The most distinctive residue at this site is a loop histidine, the one that HPr proteins use to relay a phosphoryl group. The target here was an HPr family phosphocarrier protein from Planctomycetales, and the binder was a 74-residue minibinder whose first two helices faced it. All structures and binding outcomes below came from computer prediction, with nothing measured at the bench.

Target sequence: MSEESARADVVVSNPHGLHLRPAYLLAGVAEKFHSKVELIKDGERVDAKSILSIAGLGAECGTKLQIAAKGADAQAAVNALLDLFEKELNREPKEGDSSTEEALRGAPESLD

Starting binder: NQHSEEEIARIIESIIILIEDIIQLIFFLPFVEELLKIASSGKIRKKLKKDRRQARRLLRRSIRKLIEAIAKLQ

In silico complex, binder last:
């Protein structure tokens, strides 16, 4: 069976970079796909399904990243992450949101 | 020092986010320790230990960045 590969370049436009909250959003979307999904910063590759791995990149606003996926739904995974980078990550929650508690109330980091 | 109002606001926002991240990591680590007490699968234990290592590293980095951000205001 052939495996699909897909890649895309993206620039982090979130003002405070990929801290835990946006990392949570990215991992949650990536988890919906069967493909192996990675984020790549300056040659460092991390599992895009791991909140802590994403936040560990330390990707600040303006950082260039590559999204890479391999698997049956690879292009769909890349497209979904691109969409998230363009739309949702640019919206930082305001003070008063329960985002800190919501991030911790979620399941532990993906065990898969 | 020559910080503009916009720069000061950005530093304060960064401090708030760093504090939020640190709080999340401080509560996450005991949670992982509790899961390790009951996890029997070697695969699950390996992933929990990786998460613990990564969370500890990120916590140290976040604390360092917090100290640096506070120093910028002084």
């Amino acid at each position: 069976m052939s495996e699909e590969s897909a890649r895309a370049d993206v620039v982090v436009s979130n003002p405070h970079g990929l801290h835990l909250r946006p990392a949570y959003l990215l991992a949650g979307v990536a988890e919906k796909f069967h493909s192996k999904v990675e984020l790549i910063k300056d040659g460092e590759r991390v599992d895009a399904k791991s909140i802590l791995s994403i936040a560990g990149l330390g990707a600040e606003c303006g950082t260039k990243l590559q999204i890479a996926a391999k698997g049956a739904d690879a292009q769909a995974a890349v497209n979904a992450l691109l969409d998230l980078f363009e739309k949702e990550l640019n919206r930082e929650p305001k003070e008063g949101d329960s985002s800190t508690e919501e991030a911790l109330r979620g399941a532990p980091e993906s065990l898969d | 020092n020559q910080h503009s109002e916009e720069e000061i606001a950005r530093i304060i926002e960064s401090i708030i986010i760093l504090i939020e991240d640190i709080i999340q990591l401080i509560f996450f680590l005991p949670f992982v320790e509790e899961l390790l007490k009951i996890a029997s699968s070697g695969k699950i234990r390996k992933k929990l230990k990786k998460d613990r290592r990564q969370a500890r590293r990120l916590l140290r980095r976040s604390i360092r960045k917090l100290i640096e951000a506070i120093a910028k205001l002084q």

Each round made one mutation in the working design, meaning the best binder up to that point, and was compared with it.

## Round 1: L58I

The binder's L58, on helix 2, packed against the target's L52 and A55. Introducing L58I gave an improvement in predicted binding, and it was carried forward.

Isoleucine kept those contacts and also reached the target's G56. Nearby, binder R57 gained a salt bridge to target E44 and a hydrogen bond to the G56 backbone, while binder Q54 traded its hydrogen bond with target S53 for packing. Moving the branch closer to the main chain probably seated the helix better against the small alanine and glycine.

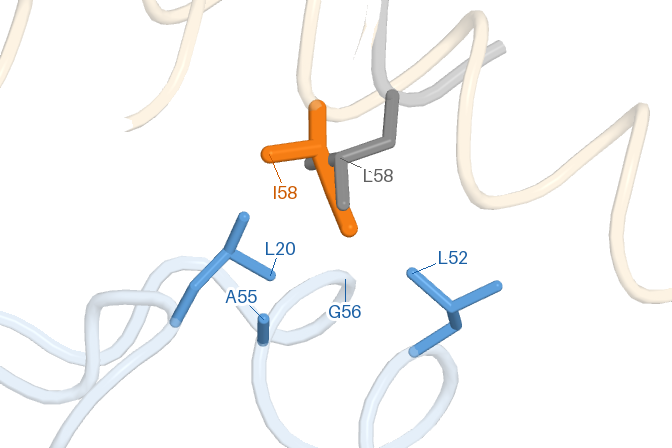
L58I beside target L20, L52, A55 and G56, with the old side chain gray, the new one orange and target residues blue. Only one of the repeated predictions is pictured each time, with dashes for its possible hydrogen bonds; a bond that most other predictions lack is treated as absent in the text.

## Round 2: I17M

On helix 1, binder I17 rested on the target's loop histidines, H16 and H19. With I17M, the prediction was a far looser binder than the working design, so it was dropped.

Methionine touched the same histidines, so the contacts alone did not explain the loss. A long, flexible chain may have been a poor substitute for isoleucine's compact shape.

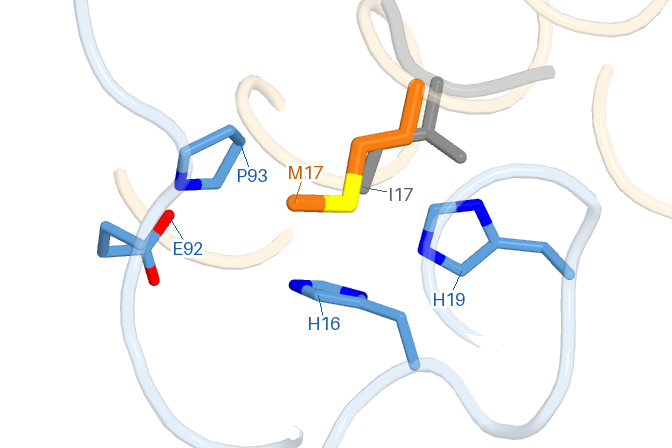
I17M with target H16, H19, E92 and P93.

## Round 3: I17Q

I17Q put a polar amide in place of that same histidine-packing isoleucine. It was a large loss for predicted binding, and I17 stayed.

Glutamine still packed on both target histidines and even hydrogen-bonded to H19, but binder E13 lost its hydrogen bond to target H16. With greasy and polar replacements both faring badly, the likely requirement was a short, branched side chain.

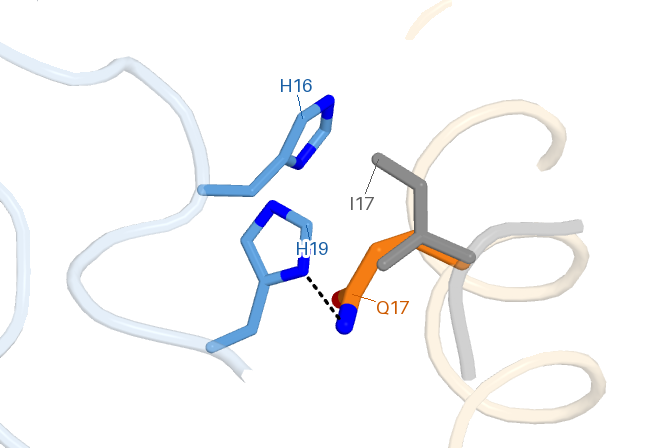
I17Q with target H16 and H19.

## Round 4: Q24N

Binder Q24, on helix 1, lay against the target's L20, T100 and L104. Swapped into the working design, Q24N did not appreciably alter modelled binding and was not kept.

The shorter asparagine packed on target E101 instead, and binder F31 picked up target R105. The new contacts may simply have offset the old.

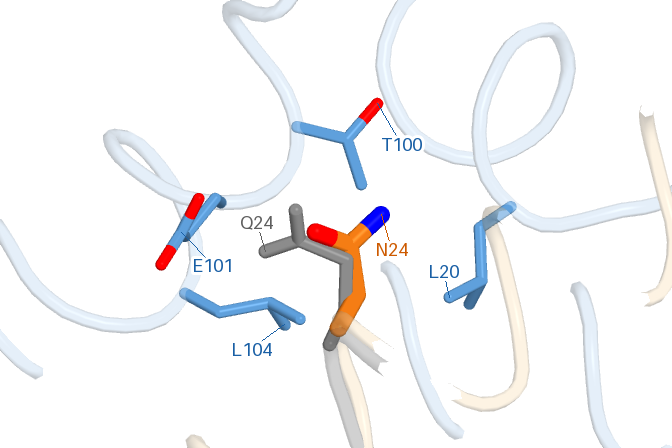
Q24N with target L20, T100, E101 and L104.

## Round 5: R10F

Early in helix 1, binder R10 only grazed the target's H16. Introducing R10F brought better predicted binding, and it joined L58I in the working design.

The phenylalanine packed on target P15 and H16. Elsewhere, binder S14 gained a hydrogen bond to H16, Q24 gained one to the target's E101 backbone, and F31 settled on target R105. Aromatic rings pack well against proline and histidine, so this one plausibly anchored the helix better than a mobile arginine had.

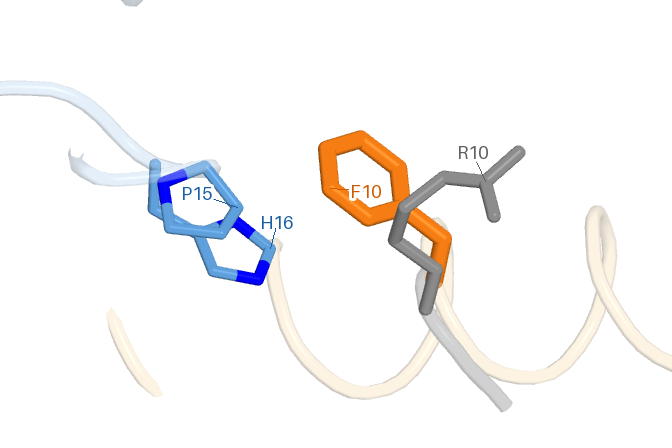
R10F with target P15 and H16.

## Round 6: R61H

From helix 2, binder R61 hydrogen-bonded to the backbone of target A55 and G56. The computed verdict on R61H was weaker binding, so arginine remained.

Histidine made no lasting contact, and the salt bridge from binder R57 to target E44 disappeared too. Carbonyls at the end of a helix welcome a positively charged donor, and histidine was probably too short to reach them.

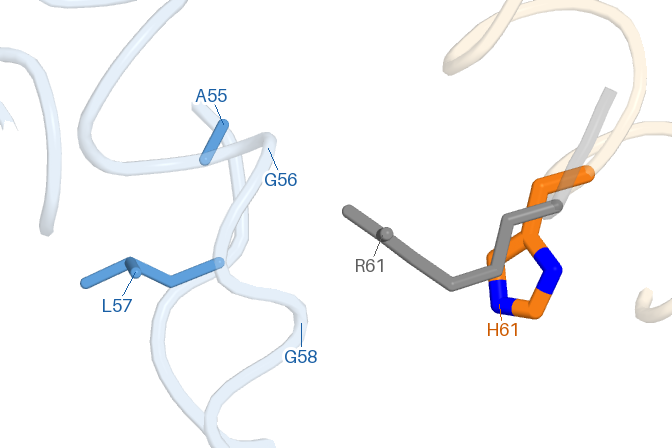
R61H with target A55, G56, L57 and G58.

## Round 7: F31E

Binder F31, at the far end of helix 1, packed on the target's R105. F31E was a loss for predicted binding and was discarded.

Glutamate might have been expected to pair with that arginine, but it found no steady partner. A broad ring lying against the arginine was apparently worth more than an opposite charge nearby.

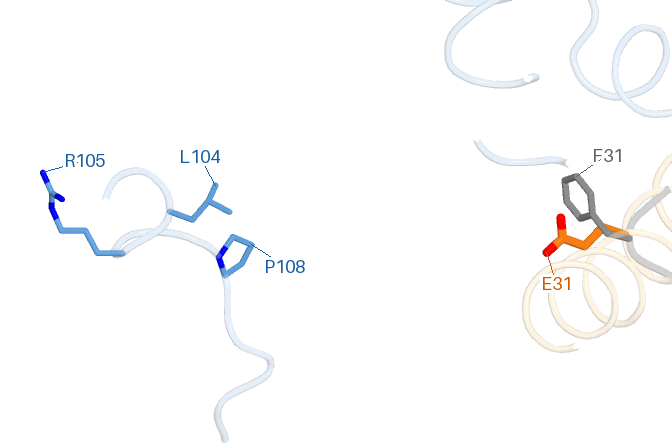
F31E with target L104, R105 and P108.

## Round 8: L25Y

Binder L25, on helix 1, met the target's L20, leucine against leucine. Swapped in, L25Y severely impaired modelled binding, so leucine was retained.

Tyrosine touched target L52 as well as L20, but other contacts gave way. Binder Q24 lost its hydrogen bond to the target's E101 backbone, F31 left target R105, and R57 stopped packing on target G56. The bulky, hydroxyl-tipped ring probably crowded this nonpolar patch and shifted both helices.

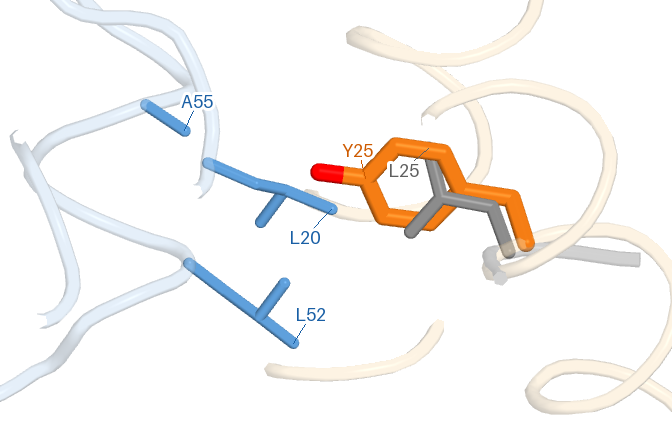
L25Y with target L20, L52 and A55.

## Round 9: R57K

On helix 2, binder R57 formed a salt bridge with target E44, packed on G56 and hydrogen-bonded to its backbone. Introducing R57K produced no real shift in predicted binding, and the working design stood.

Lysine kept only the backbone hydrogen bond. That suggested the salt bridge contributed little, as is common for charge pairs exposed to water.

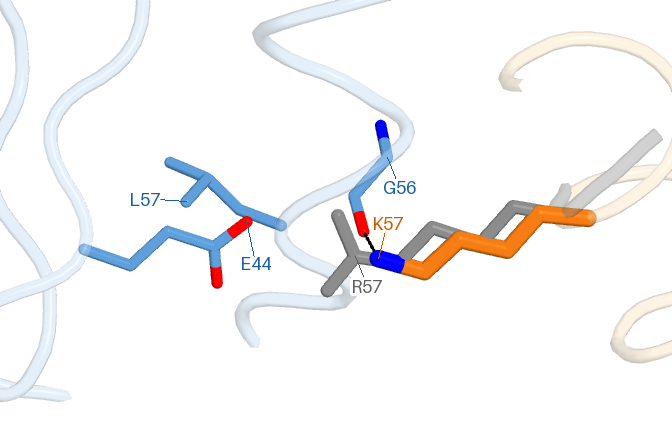
R57K with target E44, G56 and L57.

## Round 10: E13D

Binder E13, on helix 1, both packed on and hydrogen-bonded to target H16. With E13D, the binder was predicted to be on par with the working design, which kept glutamate.

The shorter aspartate scarcely reached H16, while binder Q24 and F31 came off target T100 and R105, respectively. With binder F10, S14 and I17 also placed around the histidine, the E13 contact may have been dispensable.

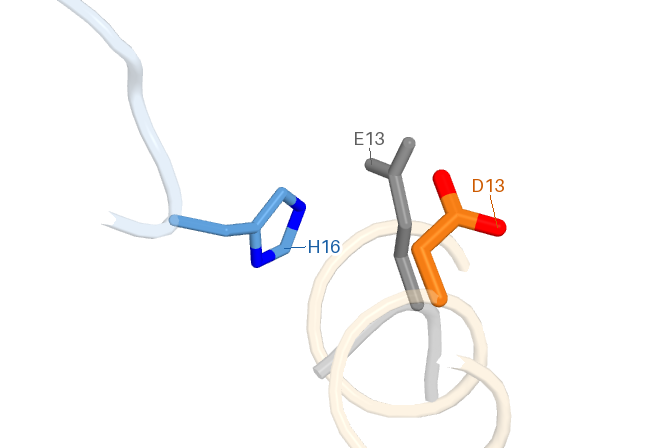
E13D with target H16.

## Round 11: K47E

Binder K47, on helix 2, leaned on S110 near the target's C-terminus. The charge reversal K47E was neutral for predicted binding and was not adopted.

Glutamate held no consistent contact with the target, which implied that the lysine's touch on S110 had been worth little.

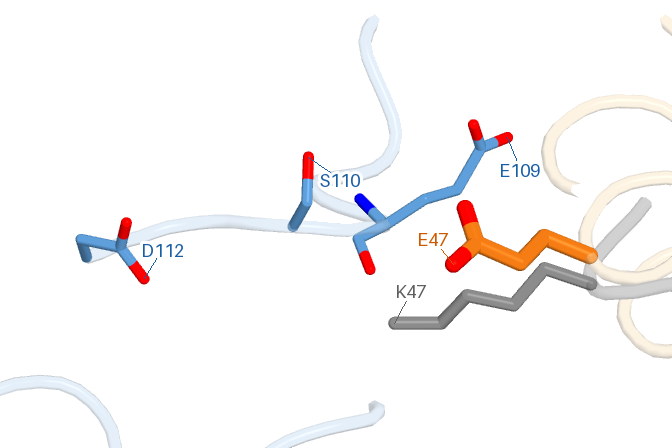
K47E with target E109, S110 and D112.

## Round 12: Q24T

By now binder Q24 packed on target T100 and E101 and hydrogen-bonded to the E101 backbone. Swapping in Q24T left modelled binding about where it was, so glutamine stayed.

Threonine packed on target L20 instead. Like asparagine earlier, it found a different partner at no evident cost, so this position seemed tolerant of smaller polar residues.

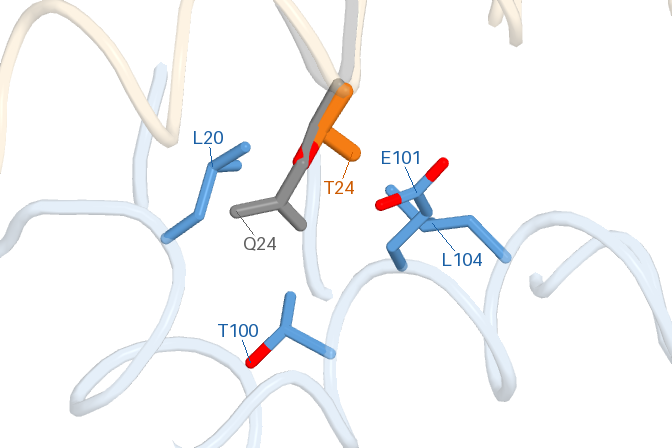
Q24T with target L20, T100, E101 and L104.

## Round 13: A9K

Binder A9, on helix 1, had no stable contact with the target. Introducing A9K gave essentially the same predicted binding, and it was set aside.

Lysine made none either. An acidic stretch of the target lay nearby, but the added positive charge apparently drew no benefit from it.

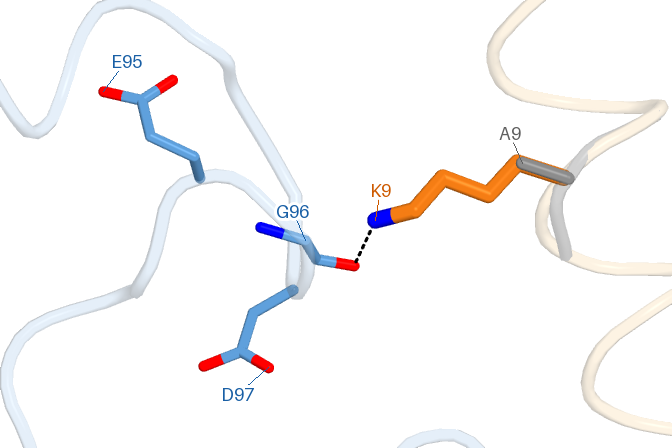
A9K with target E95, G96 and D97, the old binder overlaid on the new pose.

## Round 14: K47N

K47N replaced the binder lysine resting on target S110 with a short, neutral amide. The prediction put it level with the working design, and it was not carried forward.

Asparagine kept the S110 contact, while binder F28 reached target P108 and binder D51 hydrogen-bonded to the S110 backbone. These additions near the chain's end were perhaps too peripheral to matter.

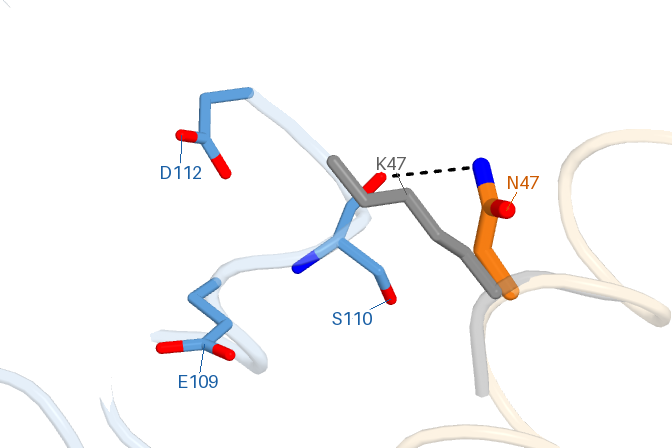
K47N with target E109, S110 and D112.

## Round 15: L48F

Binder L48, on helix 2, sat out of contact with the target. L48F was neutral for computed binding, and leucine was left in place.

Phenylalanine did not reach the target either, which probably explained the indifference. Binder Q24 lost its hydrogen bond to the target's E101 backbone without an apparent penalty.

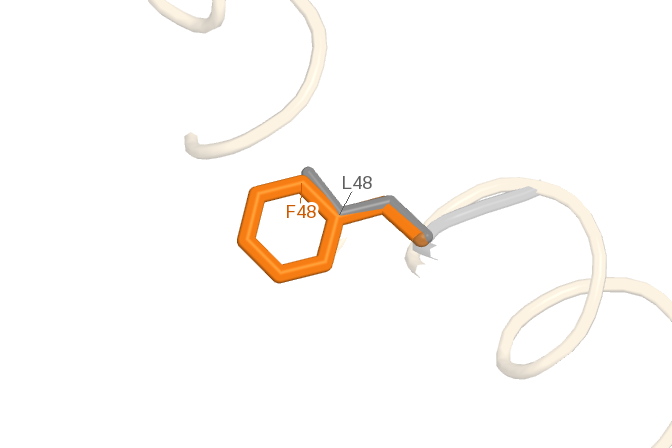
L48F with the old binder overlaid on the new pose and no target residue near enough to draw.

## Round 16: F28L

Binder F28, on helix 1, spanned the target's L52 and L104. Swapped into the working design, F28L made no clear difference to predicted binding and was not retained.

Leucine held on to L52 alone. Binder Q24 lost its bond to the target's E101 backbone, and F31 left target R105. Covering L52 with something nonpolar seemed to be enough here.

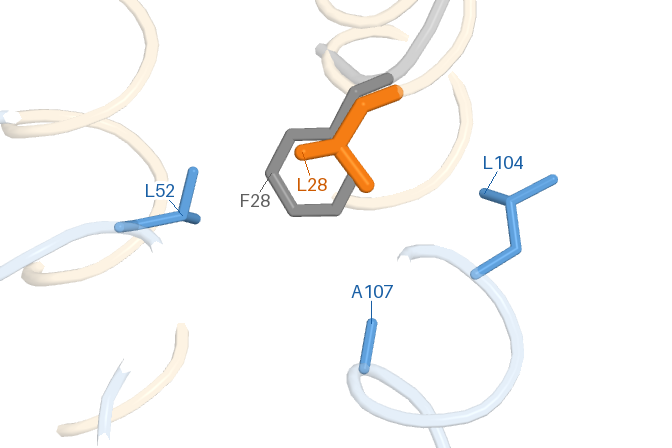
F28L with target L52, L104 and A107.

## Round 17: K65R

Late in helix 2, binder K65 formed a salt bridge with target E60. Introducing K65R left predicted binding much the same, so lysine stayed.

Arginine preserved the bridge, packed on E60 and added a hydrogen bond to the target's G58 backbone. At this edge of the interface, either positive side chain apparently served equally well.

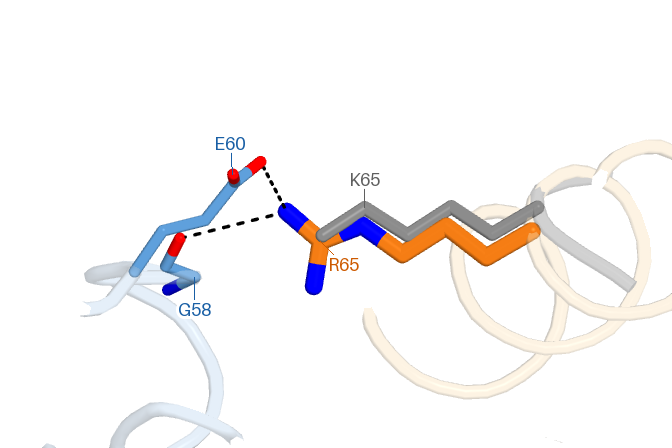
K65R with target G58 and E60.

## Round 18: D51I

Binder D51, on helix 2, packed against target L52. With D51I, the binder was predicted to be looser than the working design, and aspartate was kept.

Isoleucine contacted target L111 rather than L52. Binder Q54 regained its hydrogen bond to target S53, but Q24 lost its packing on target T100 and its bond to the E101 backbone, and F28 lost target L104. The new hydrophobe may have drawn the target's tail into a less favorable arrangement, though similar losses had been tolerated in other rounds.

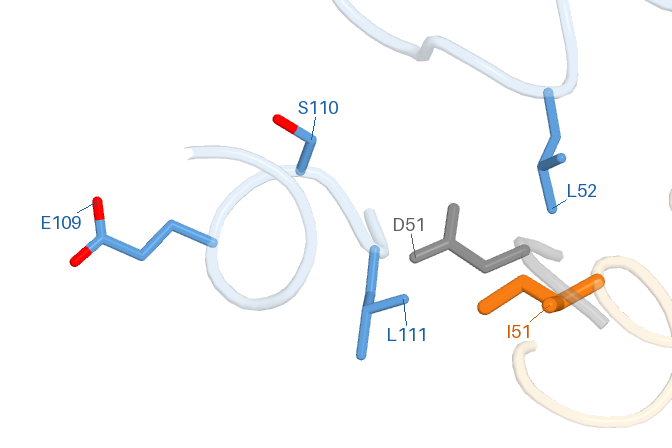
D51I with target L52, E109, S110 and L111.

## Round 19: K47H

K47H put a ring where the binder's lysine touched target S110. It was neutral for modelled binding and was not taken up.

Histidine still packed on S110, while binder F31 lost target R105. With glutamate, asparagine and histidine all matching lysine, this position appeared to care little about charge.

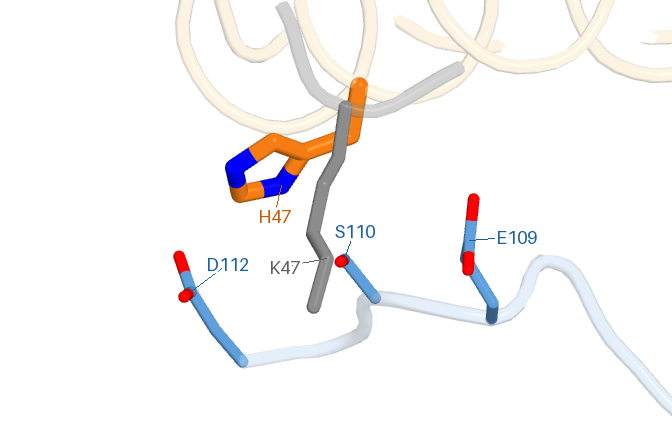
K47H with target E109, S110 and D112.

## The resulting design

The best design carried L58I and R10F. It was predicted to bind far better than the starting binder, with a confidently modelled interface.

Final binder: NQHSEEEIAFIIESIIILIEDIIQLIFFLPFVEELLKIASSGKIRKKLKKDRRQARRILRRSIRKLIEAIAKLQ

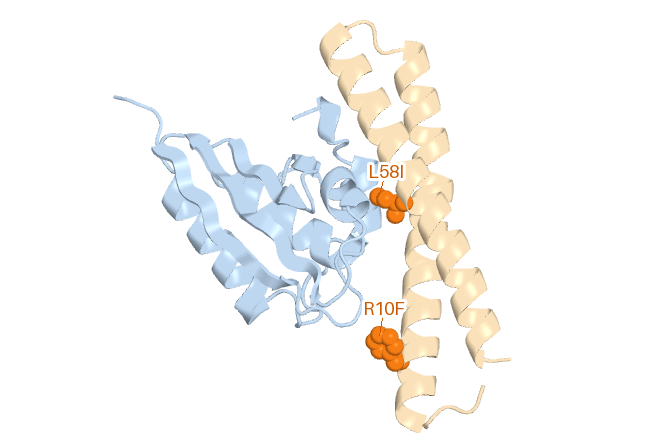
The whole final complex, with the target pale blue, the binder pale orange and side chains that differ from the start as orange spheres.

## What this target wants

At the target's histidine loop, the predictions favored an aromatic ring at binder position 10, against P15 and H16, and isoleucine at 17, against H16 and H19. On the target's nonpolar patch, they favored leucine at binder position 25 facing L20, isoleucine at 58 over L52, A55 and G56, and either phenylalanine or leucine at 28. Around these, they preferred binder R61 reaching the A55 and G56 backbone, F31 near target R105, and D51 beside target L52.

Binder positions 9, 13, 24, 47, 48, 57 and 65 tolerated the substitutions tried without a predicted gain. The changes to avoid, by these predictions, were long, flexible side chains at 17 and tyrosine at 25 above all, followed by histidine at 61, glutamate at 31 and isoleucine at 51.